Engineer: What surface does this minibinder cover on peptide methionine sulfoxide reductase MsrA?

Analyst: A patch of helices and loops, rich in aromatic side chains and bordered by polar groups. The structures are models, and every effect on binding is a computed judgment of the modelled interface, not a measurement.

Engineer: The target sequence is: MEKIIVAGGCFWCIEAAFNRLKGVERAVSGYCGGSEDTANYQDVCSGLTEHAEAVEITYDPAQIDLVLLLEVFFTIHDPTQLNGQGNDIGPQYRSAIFCLTDKQLQVSHDFIQLIQRNYSSPIVTQVEYAKAFFAAEGYHQGYFDQNPQQGYCQFVVAPKMKKFTELFMDKLK

The starting binder is: DRELELFRAMFRKALYFAGRYEEAMEAGDYRLAKEIAEDAIRILEEEFGEEIRSSPEYLRVFGSFRNKRRMVEKLL

Predicted complex (target, then binder):
């Protein structure tokens, strides 16, 4: 099993997508990039911490490769928006890849160089070595699956999940 | 469910203000954009009770408008 941490806006959406992929054991919503002292939802929502809303992905490299994880990641969010994702504004919604290995760092950089041609604006995704990941509060885990009728989930998450499901149908659990 | 309807109403208000903010920003009217963000913050604080205001949905929306205000202030 290997782990990688990704951030690309609201972690409810990213968590839901990655938990549906074959070869992903689990995706956990949390905080990465800041201190343990501010690793809580209220502080992170202020936009005054160094945290991103992030998802820690545990995957089996024999079943799913890093390139597919990156394809999914870049499909489900806008990597060209600085310090935000859609209407969610703040550094906590930034695009980032927090790498746990040298291979992950190298492949992430190479992948971004390869896909930049598909975007009219520069990709601003931060690629860096991960420090600490702090799991979010229990009520955040599986939030979309438990709250599909909630307004944010209905209007923001569900359309992203529809696109994800259609594009990656053969890769789902 | 009455609680679910309250959350949907809160989010519809948030979408309204976010749209107006984006229009003002695209027009370069940063004073108006700031006023819209401030109005959103005030209404979100005044119109919803503690149950809604402590929710993760509210905290996300409220935090985003505070961040919008901070960002547009740097342009003025």

Substitutions are in the binder, and the partners we name for its residues are the target's. Each mutant is built on, and compared with, the best design so far. What happens with phenylalanine in place of Leu4 and glutamine in place of Ser64?

Analyst: Leu4 rests against Gln149 and Gln150, and Ser64 hydrogen-bonds to the Ile89 backbone. The mutant ranks lower. The model cannot place it reliably, so neither larger side chain can be singled out.

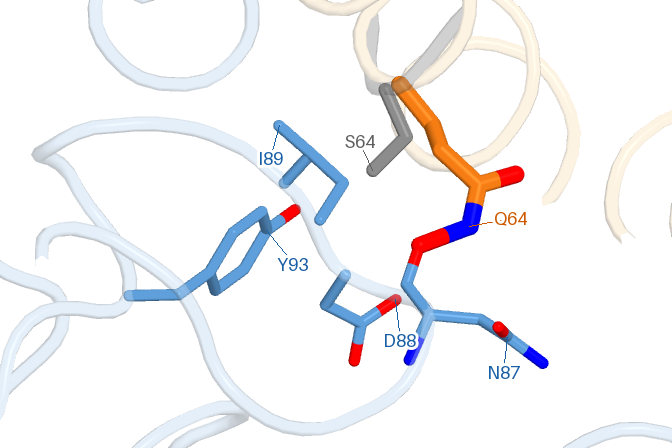
Glutamine in place of Ser64 near Asn87, Asp88 and Ile89, with the old side chain gray, the new one orange and target residues blue. Here and below, any dashes link polar atoms that lie close in one sampled model; the discussion ignores those that don't recur across predictions.

Engineer: And leucine in place of Glu57, with histidine in place of Asn67?

Analyst: Glu57 hydrogen-bonds to Tyr143 and touches Gln150, while Asn67 bonds to the Ile89 backbone and lies against Gly90. This pair is predicted to weaken binding. Its position on the target is uncertain, though losing either hydrogen bond could plausibly contribute.

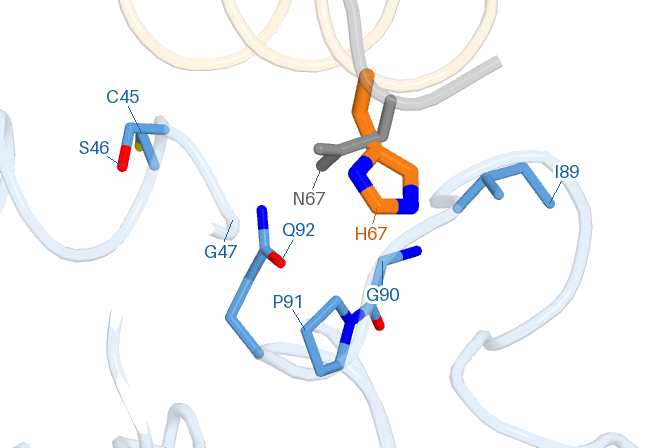
Histidine in place of Asn67, with target Ser46, Ile89 and Gly90.

Engineer: Suppose we put tyrosine in place of Glu57 and asparagine in place of Ser64, changing the partners of Tyr143 and Ile89.

Analyst: The ranking is about the same. Tyr57 leans on Tyr152 but loses the Tyr143 bond. Asn64 hydrogen-bonds to Asp88 and the backbones of Asn87 and Ile89, while the binder's Arg8 and Lys68 lose hydrogen bonds. Gains and losses may cancel.

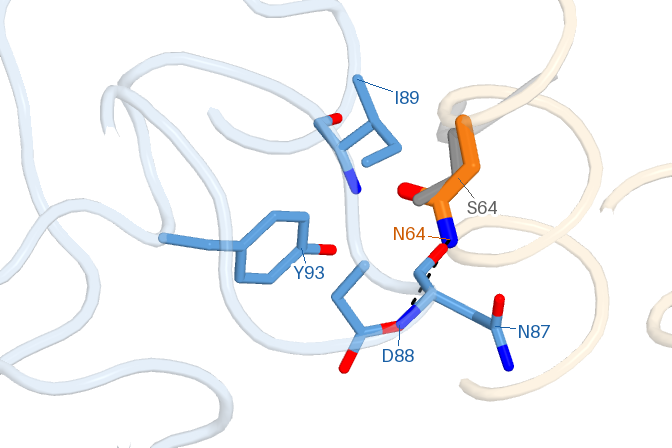
Asparagine in place of Ser64, beside target Asn87, Asp88 and Ile89.

Engineer: What about alanine in place of Arg8 and serine in place of Gly63?

Analyst: Arg8 hydrogen-bonds to Gln149, and Gly63 only grazes Cys45. This mutant ranks far higher, and both substitutions are kept. Ala8 has no consistent partner, Ser63 sits against Cys45, and the binder's Glu57 and Arg60 gain contacts. Removing a long side chain may let the binder settle closer, or serine may fill a gap and steady the helix. Their effects cannot be separated.

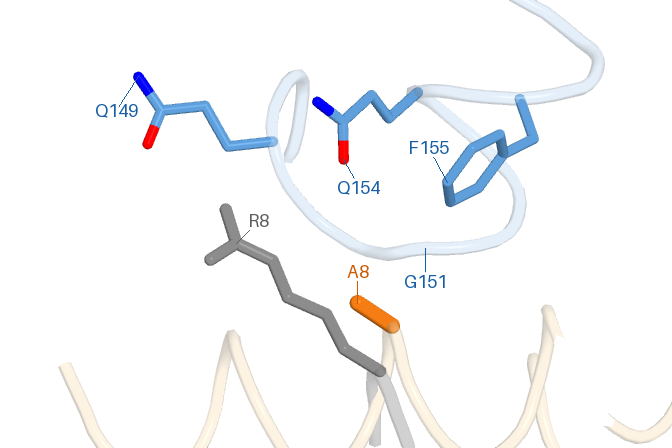
Alanine in place of Arg8, with target Gln149, Gln154 and Phe155.

Engineer: How does it fare with glutamate in place of Arg12 and arginine in place of Leu59?

Analyst: The binder's Arg12 just brushes Phe155, and Leu59 lies against Tyr41, Gln42 and Cys45. Predicted binding is essentially unchanged, so neither is adopted. Glu12 makes no lasting contact and Arg59 keeps only Cys45, which suggests some tolerance at both positions.

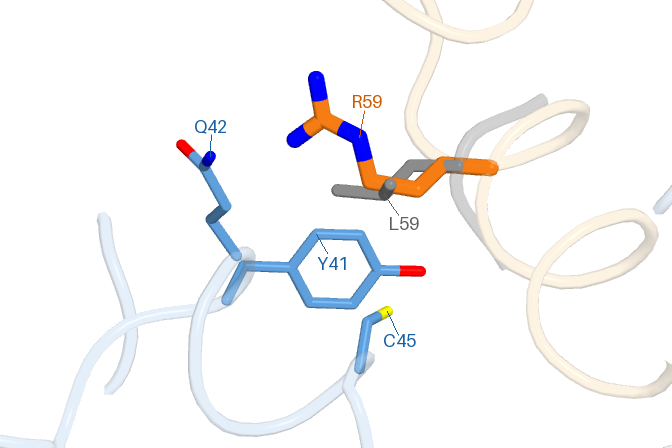
Arginine in place of Leu59, with target Tyr41, Gln42 and Cys45.

Engineer: Take phenylalanine in place of Leu44, together with asparagine in place of Ser64.

Analyst: Leu44, in the second helix, has no regular target contact, and Ser64 still bonds to the Ile89 backbone. The combination is predicted to strengthen binding and becomes the best design so far. Asn64 again engages Asn87, Asp88 and Ile89, probably because its amide can both donate and accept hydrogen bonds. Phe44 stays off the interface but could affect the binder's own packing, so the credit is unresolved.

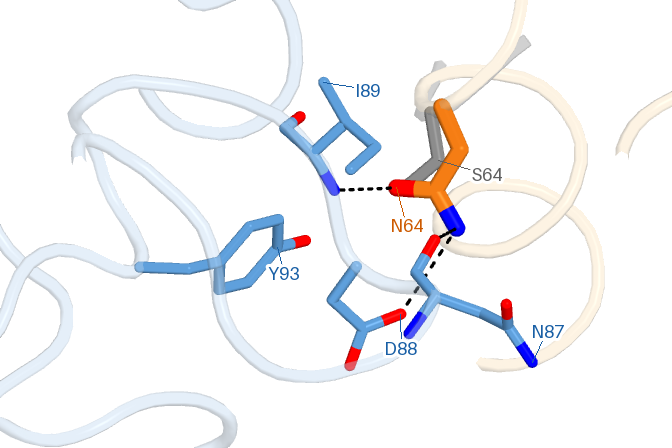
Asparagine in place of Ser64, facing target Asn87, Asp88, Ile89 and Tyr93.

Engineer: By now Lys68 simply rests on Ile89. What does arginine in place of Lys68 do alone?

Analyst: It ranks higher and is carried forward. Arg68 preserves the Ile89 contact and adds a hydrogen bond to Asn87. The charge is the same, so the likely advantage is the reach of the guanidinium group and its extra hydrogen-bond donors.

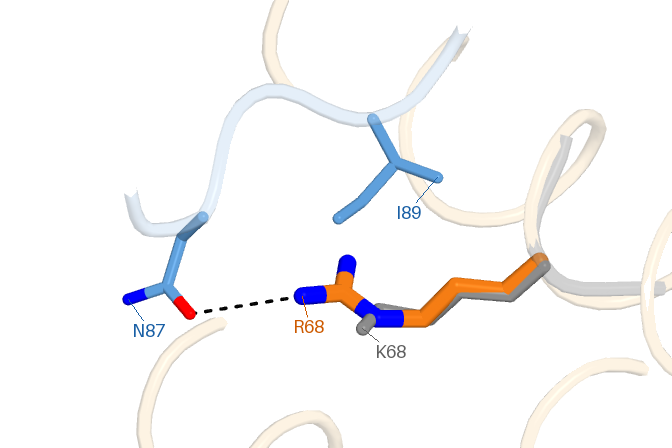
Arginine in place of Lys68, next to target Asn87 and Ile89.

Engineer: And glutamine in place of Leu4, plus methionine in place of Leu59?

Analyst: Leu4 now lies on Gln154 and Phe155, and Leu59 on Tyr41, Gln42 and Cys45. The ranking hardly moves, and both leucines stay. Met59 reproduces all those contacts, as a similarly hydrophobic side chain might. Gln4 only skims Gln149 and Gln150, so close packing there seems dispensable.

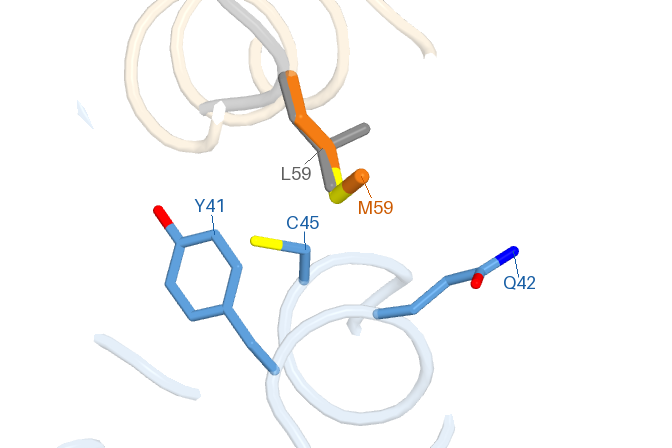
Methionine in place of Leu59, against target Tyr41, Gln42 and Cys45.

Engineer: What is predicted for lysine in place of Glu57 and tyrosine in place of Arg60?

Analyst: Glu57 now touches Trp12 and hydrogen-bonds to Tyr143 and the backbones of Gly151 and Tyr152. Arg60 sits among Cys10, Trp12, Asp88 and Tyr152, bonds to Tyr41 and Tyr93, and forms a salt bridge with Glu53. The mutant ranks far lower, with no dependable binding arrangement. Reversing one charge and removing another probably disrupts both networks.

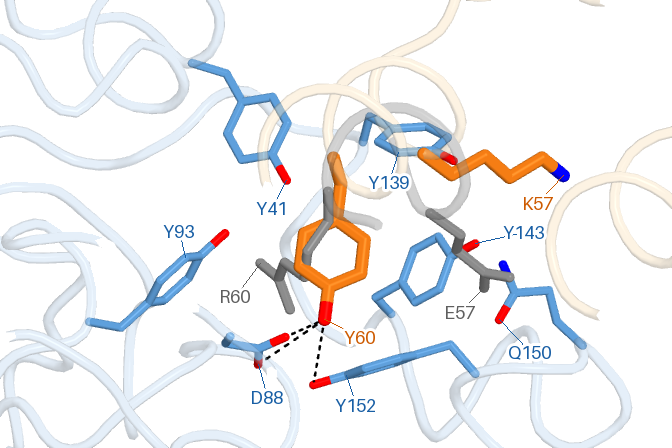
Tyrosine in place of Arg60 and lysine in place of Glu57, among target Tyr41, Tyr93, Tyr143 and Tyr152.

Engineer: How about proline in place of Phe7 and leucine in place of Glu57?

Analyst: Phe7 covers Gly151, Tyr152 and Phe155, next to the groups that Glu57 bonds to. Binding is predicted to weaken greatly. Pro7 loses its hold on the target, and Leu57 touches Gln150 and Tyr152 without hydrogen bonding. Proline may also distort the first helix, but either substitution could be responsible.

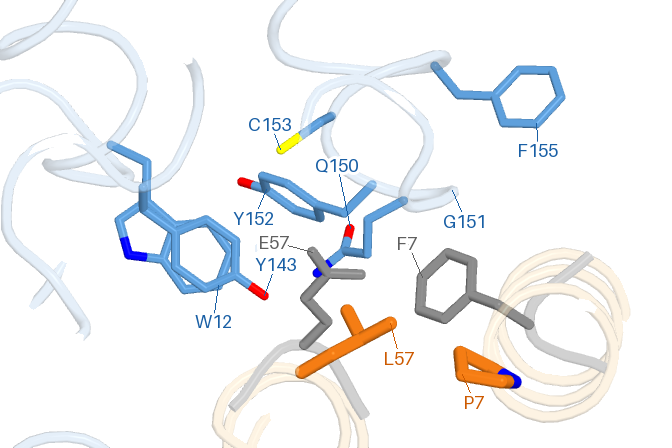
Leucine in place of Glu57 and proline in place of Phe7, near target Tyr143, Tyr152 and Phe155.

Engineer: What if the only change is asparagine in place of Glu57, the residue bonded to Tyr143, Gly151 and Tyr152?

Analyst: That ranks much lower. Asn57 still touches Trp12 and Tyr152 and finds a hydrogen bond to Gln150, but the original bonds are gone. Being polar is apparently insufficient: the shorter, neutral amide seems unable to replace a carboxylate accepting bonds from a hydroxyl and the backbone.

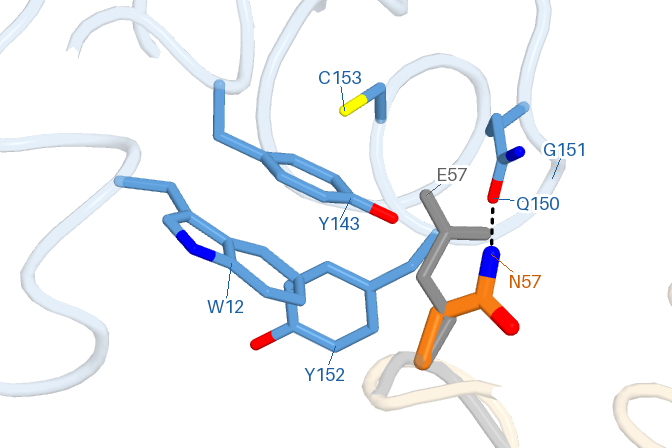
Asparagine in place of Glu57, with target Trp12, Tyr143, Gln150 and Tyr152.

Engineer: Consider methionine in place of Leu4 and tyrosine in place of Phe11.

Analyst: Leu4 contacts Gln154 and Phe155, and the binder's Phe11 contacts Phe155 and Val156. This mutant ranks about level and is not retained. Tyr11 keeps the same partners, presumably because the ring does the packing. Met4 makes only glancing contact, again suggesting a forgiving position.

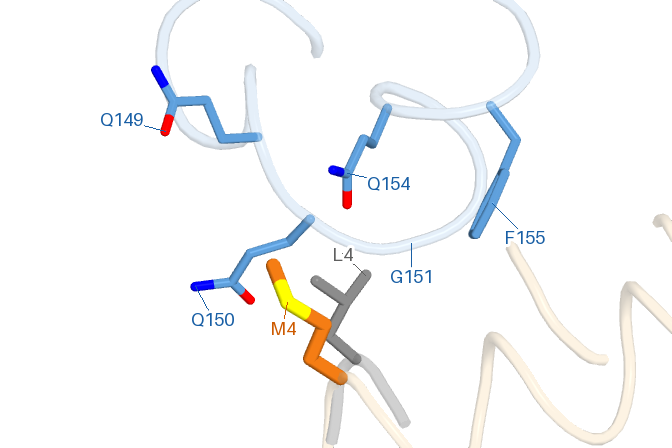
Methionine in place of Leu4, near target Gln149, Gln154 and Phe155.

Engineer: And leucine in place of Glu57 by itself, where glutamate has both its hydrogen bonds and aromatic neighbors?

Analyst: It is predicted to weaken binding sharply. Leu57 fits against Trp12, Gln150 and Tyr152, but its side chain cannot hydrogen-bond. Despite the surrounding rings, the site appears to need its polar groups satisfied. Tyrosine's neutral result here came in an earlier design, where glutamate made fewer bonds, and alongside Asn64, which may have masked a cost.

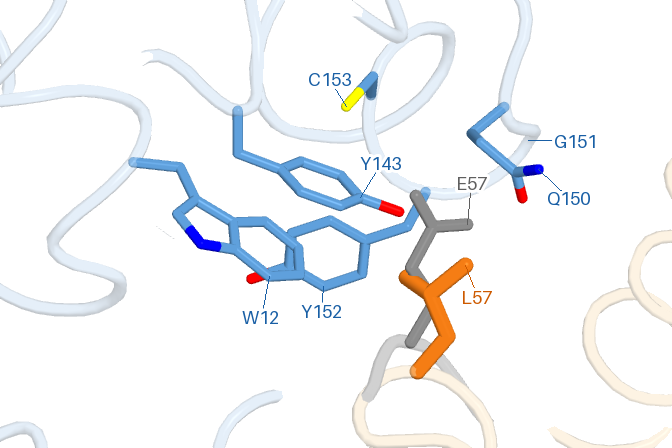
Leucine in place of Glu57, among target Trp12, Tyr143, Gln150 and Tyr152.

Engineer: What follows from isoleucine in place of Arg60 and glutamine in place of Asn67?

Analyst: Arg60 links Glu53, Tyr41 and Tyr93, while Asn67 bonds to the Ile89 backbone. The pair ranks lower. Ile60 retains only packing against Trp12 and Tyr152, and Gln67 switches its bond to the Ser46 backbone. Losing arginine's polar network is a likely cause, although glutamine may contribute.

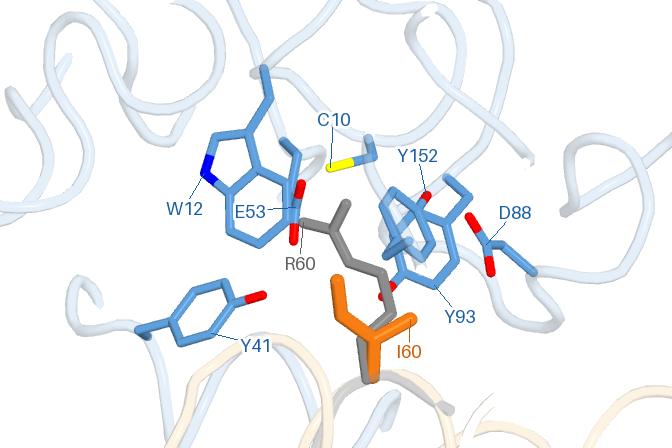
Isoleucine in place of Arg60, with target Trp12, Tyr41, Glu53, Tyr93 and Tyr152.

Engineer: What about arginine in place of Leu15 and histidine in place of Asn64?

Analyst: Leu15 scarcely reaches Asn87, whereas Asn64 bonds along Asn87, Asp88 and Ile89. The ranking drops a long way, and the model finds no convincing placement. A ring may fit that loop poorly, or arginine may disturb the packing nearby.

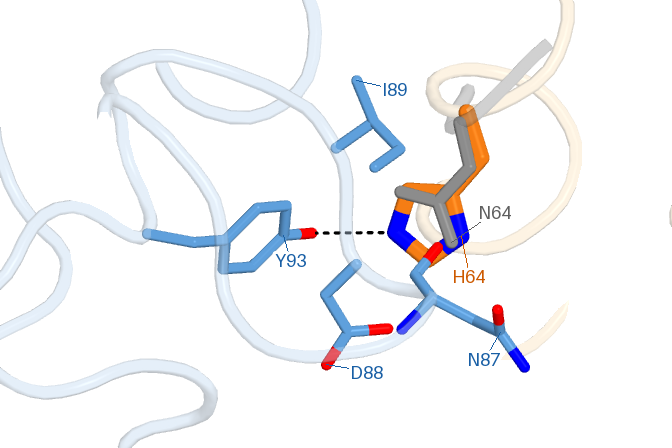
Histidine in place of Asn64, beside target Asn87, Asp88 and Ile89.

Engineer: Take lysine in place of Glu57 with glycine in place of Asn64. One old residue bonds around Tyr143, the other around Asp88.

Analyst: This mutant ranks far lower, and its docking is too uncertain to read contacts from. Lysine cannot accept glutamate's hydrogen bonds and glycine has no side chain to offer, so both attachments are probably compromised.

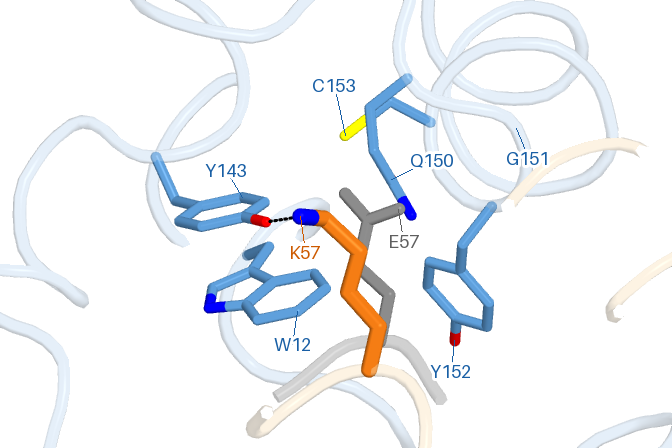
Lysine in place of Glu57, near target Tyr143, Gly151 and Tyr152.

Engineer: And glycine in place of Ser63, with isoleucine in place of Met71?

Analyst: Ser63 sits against Cys45, and Met71 against Ile89. These substitutions are predicted to weaken binding. Both new residues make only faint contact with those partners, so lost packing is a reasonable explanation. Since they change together, this does not establish serine's own contribution.

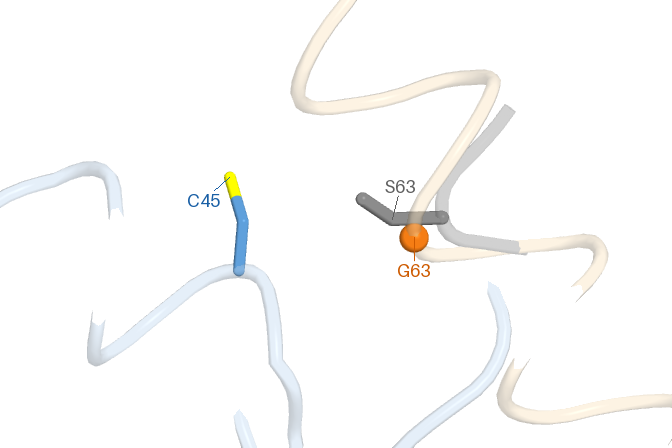
Glycine in place of Ser63, opposite target Cys45.

Engineer: Which design comes out best overall?

Analyst: The one carrying Ala8, Phe44, Ser63, Asn64 and Arg68. It ranks far higher than the start, and its interface is predicted with confidence.

Its sequence is: DRELELFAAMFRKALYFAGRYEEAMEAGDYRLAKEIAEDAIRIFEEEFGEEIRSSPEYLRVFSNFRNRRRMVEKLL

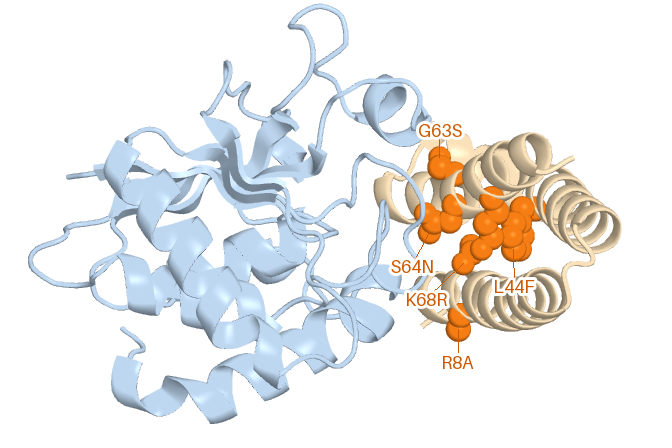
The whole final complex, with the target pale blue, the binder pale orange and side chains that differ from the start as orange spheres.

Engineer: So what does this target want from a binder?

Analyst: The predictions favor a third helix that brings well-matched polar groups into an aromatic site. The clearest preference is for Glu57, bonding to Tyr143 and the Gly151 and Tyr152 backbones. Arg60 appears suited to reach Glu53, Tyr41 and Tyr93, with the binder's Pro56 nestled against Trp12 and Tyr41. Along the target's Asn87 to Ile89 loop, arginine is favored over lysine at binder position 68, while the support for Asn64, Asn67 and Met71 comes from paired substitutions.

In the first helix, the rings of Phe7 and Phe11 cover the surface around the target's Phe155. Small side chains at binder positions 8 and 63, alanine and serine, are favored as a pair, and positions 4, 12 and 59 look more tolerant. The predictions argue most directly against leucine or asparagine at 57. With less certainty, they discourage lysine there, losing arginine at 60, proline at 7, and glutamine, histidine or glycine at 64.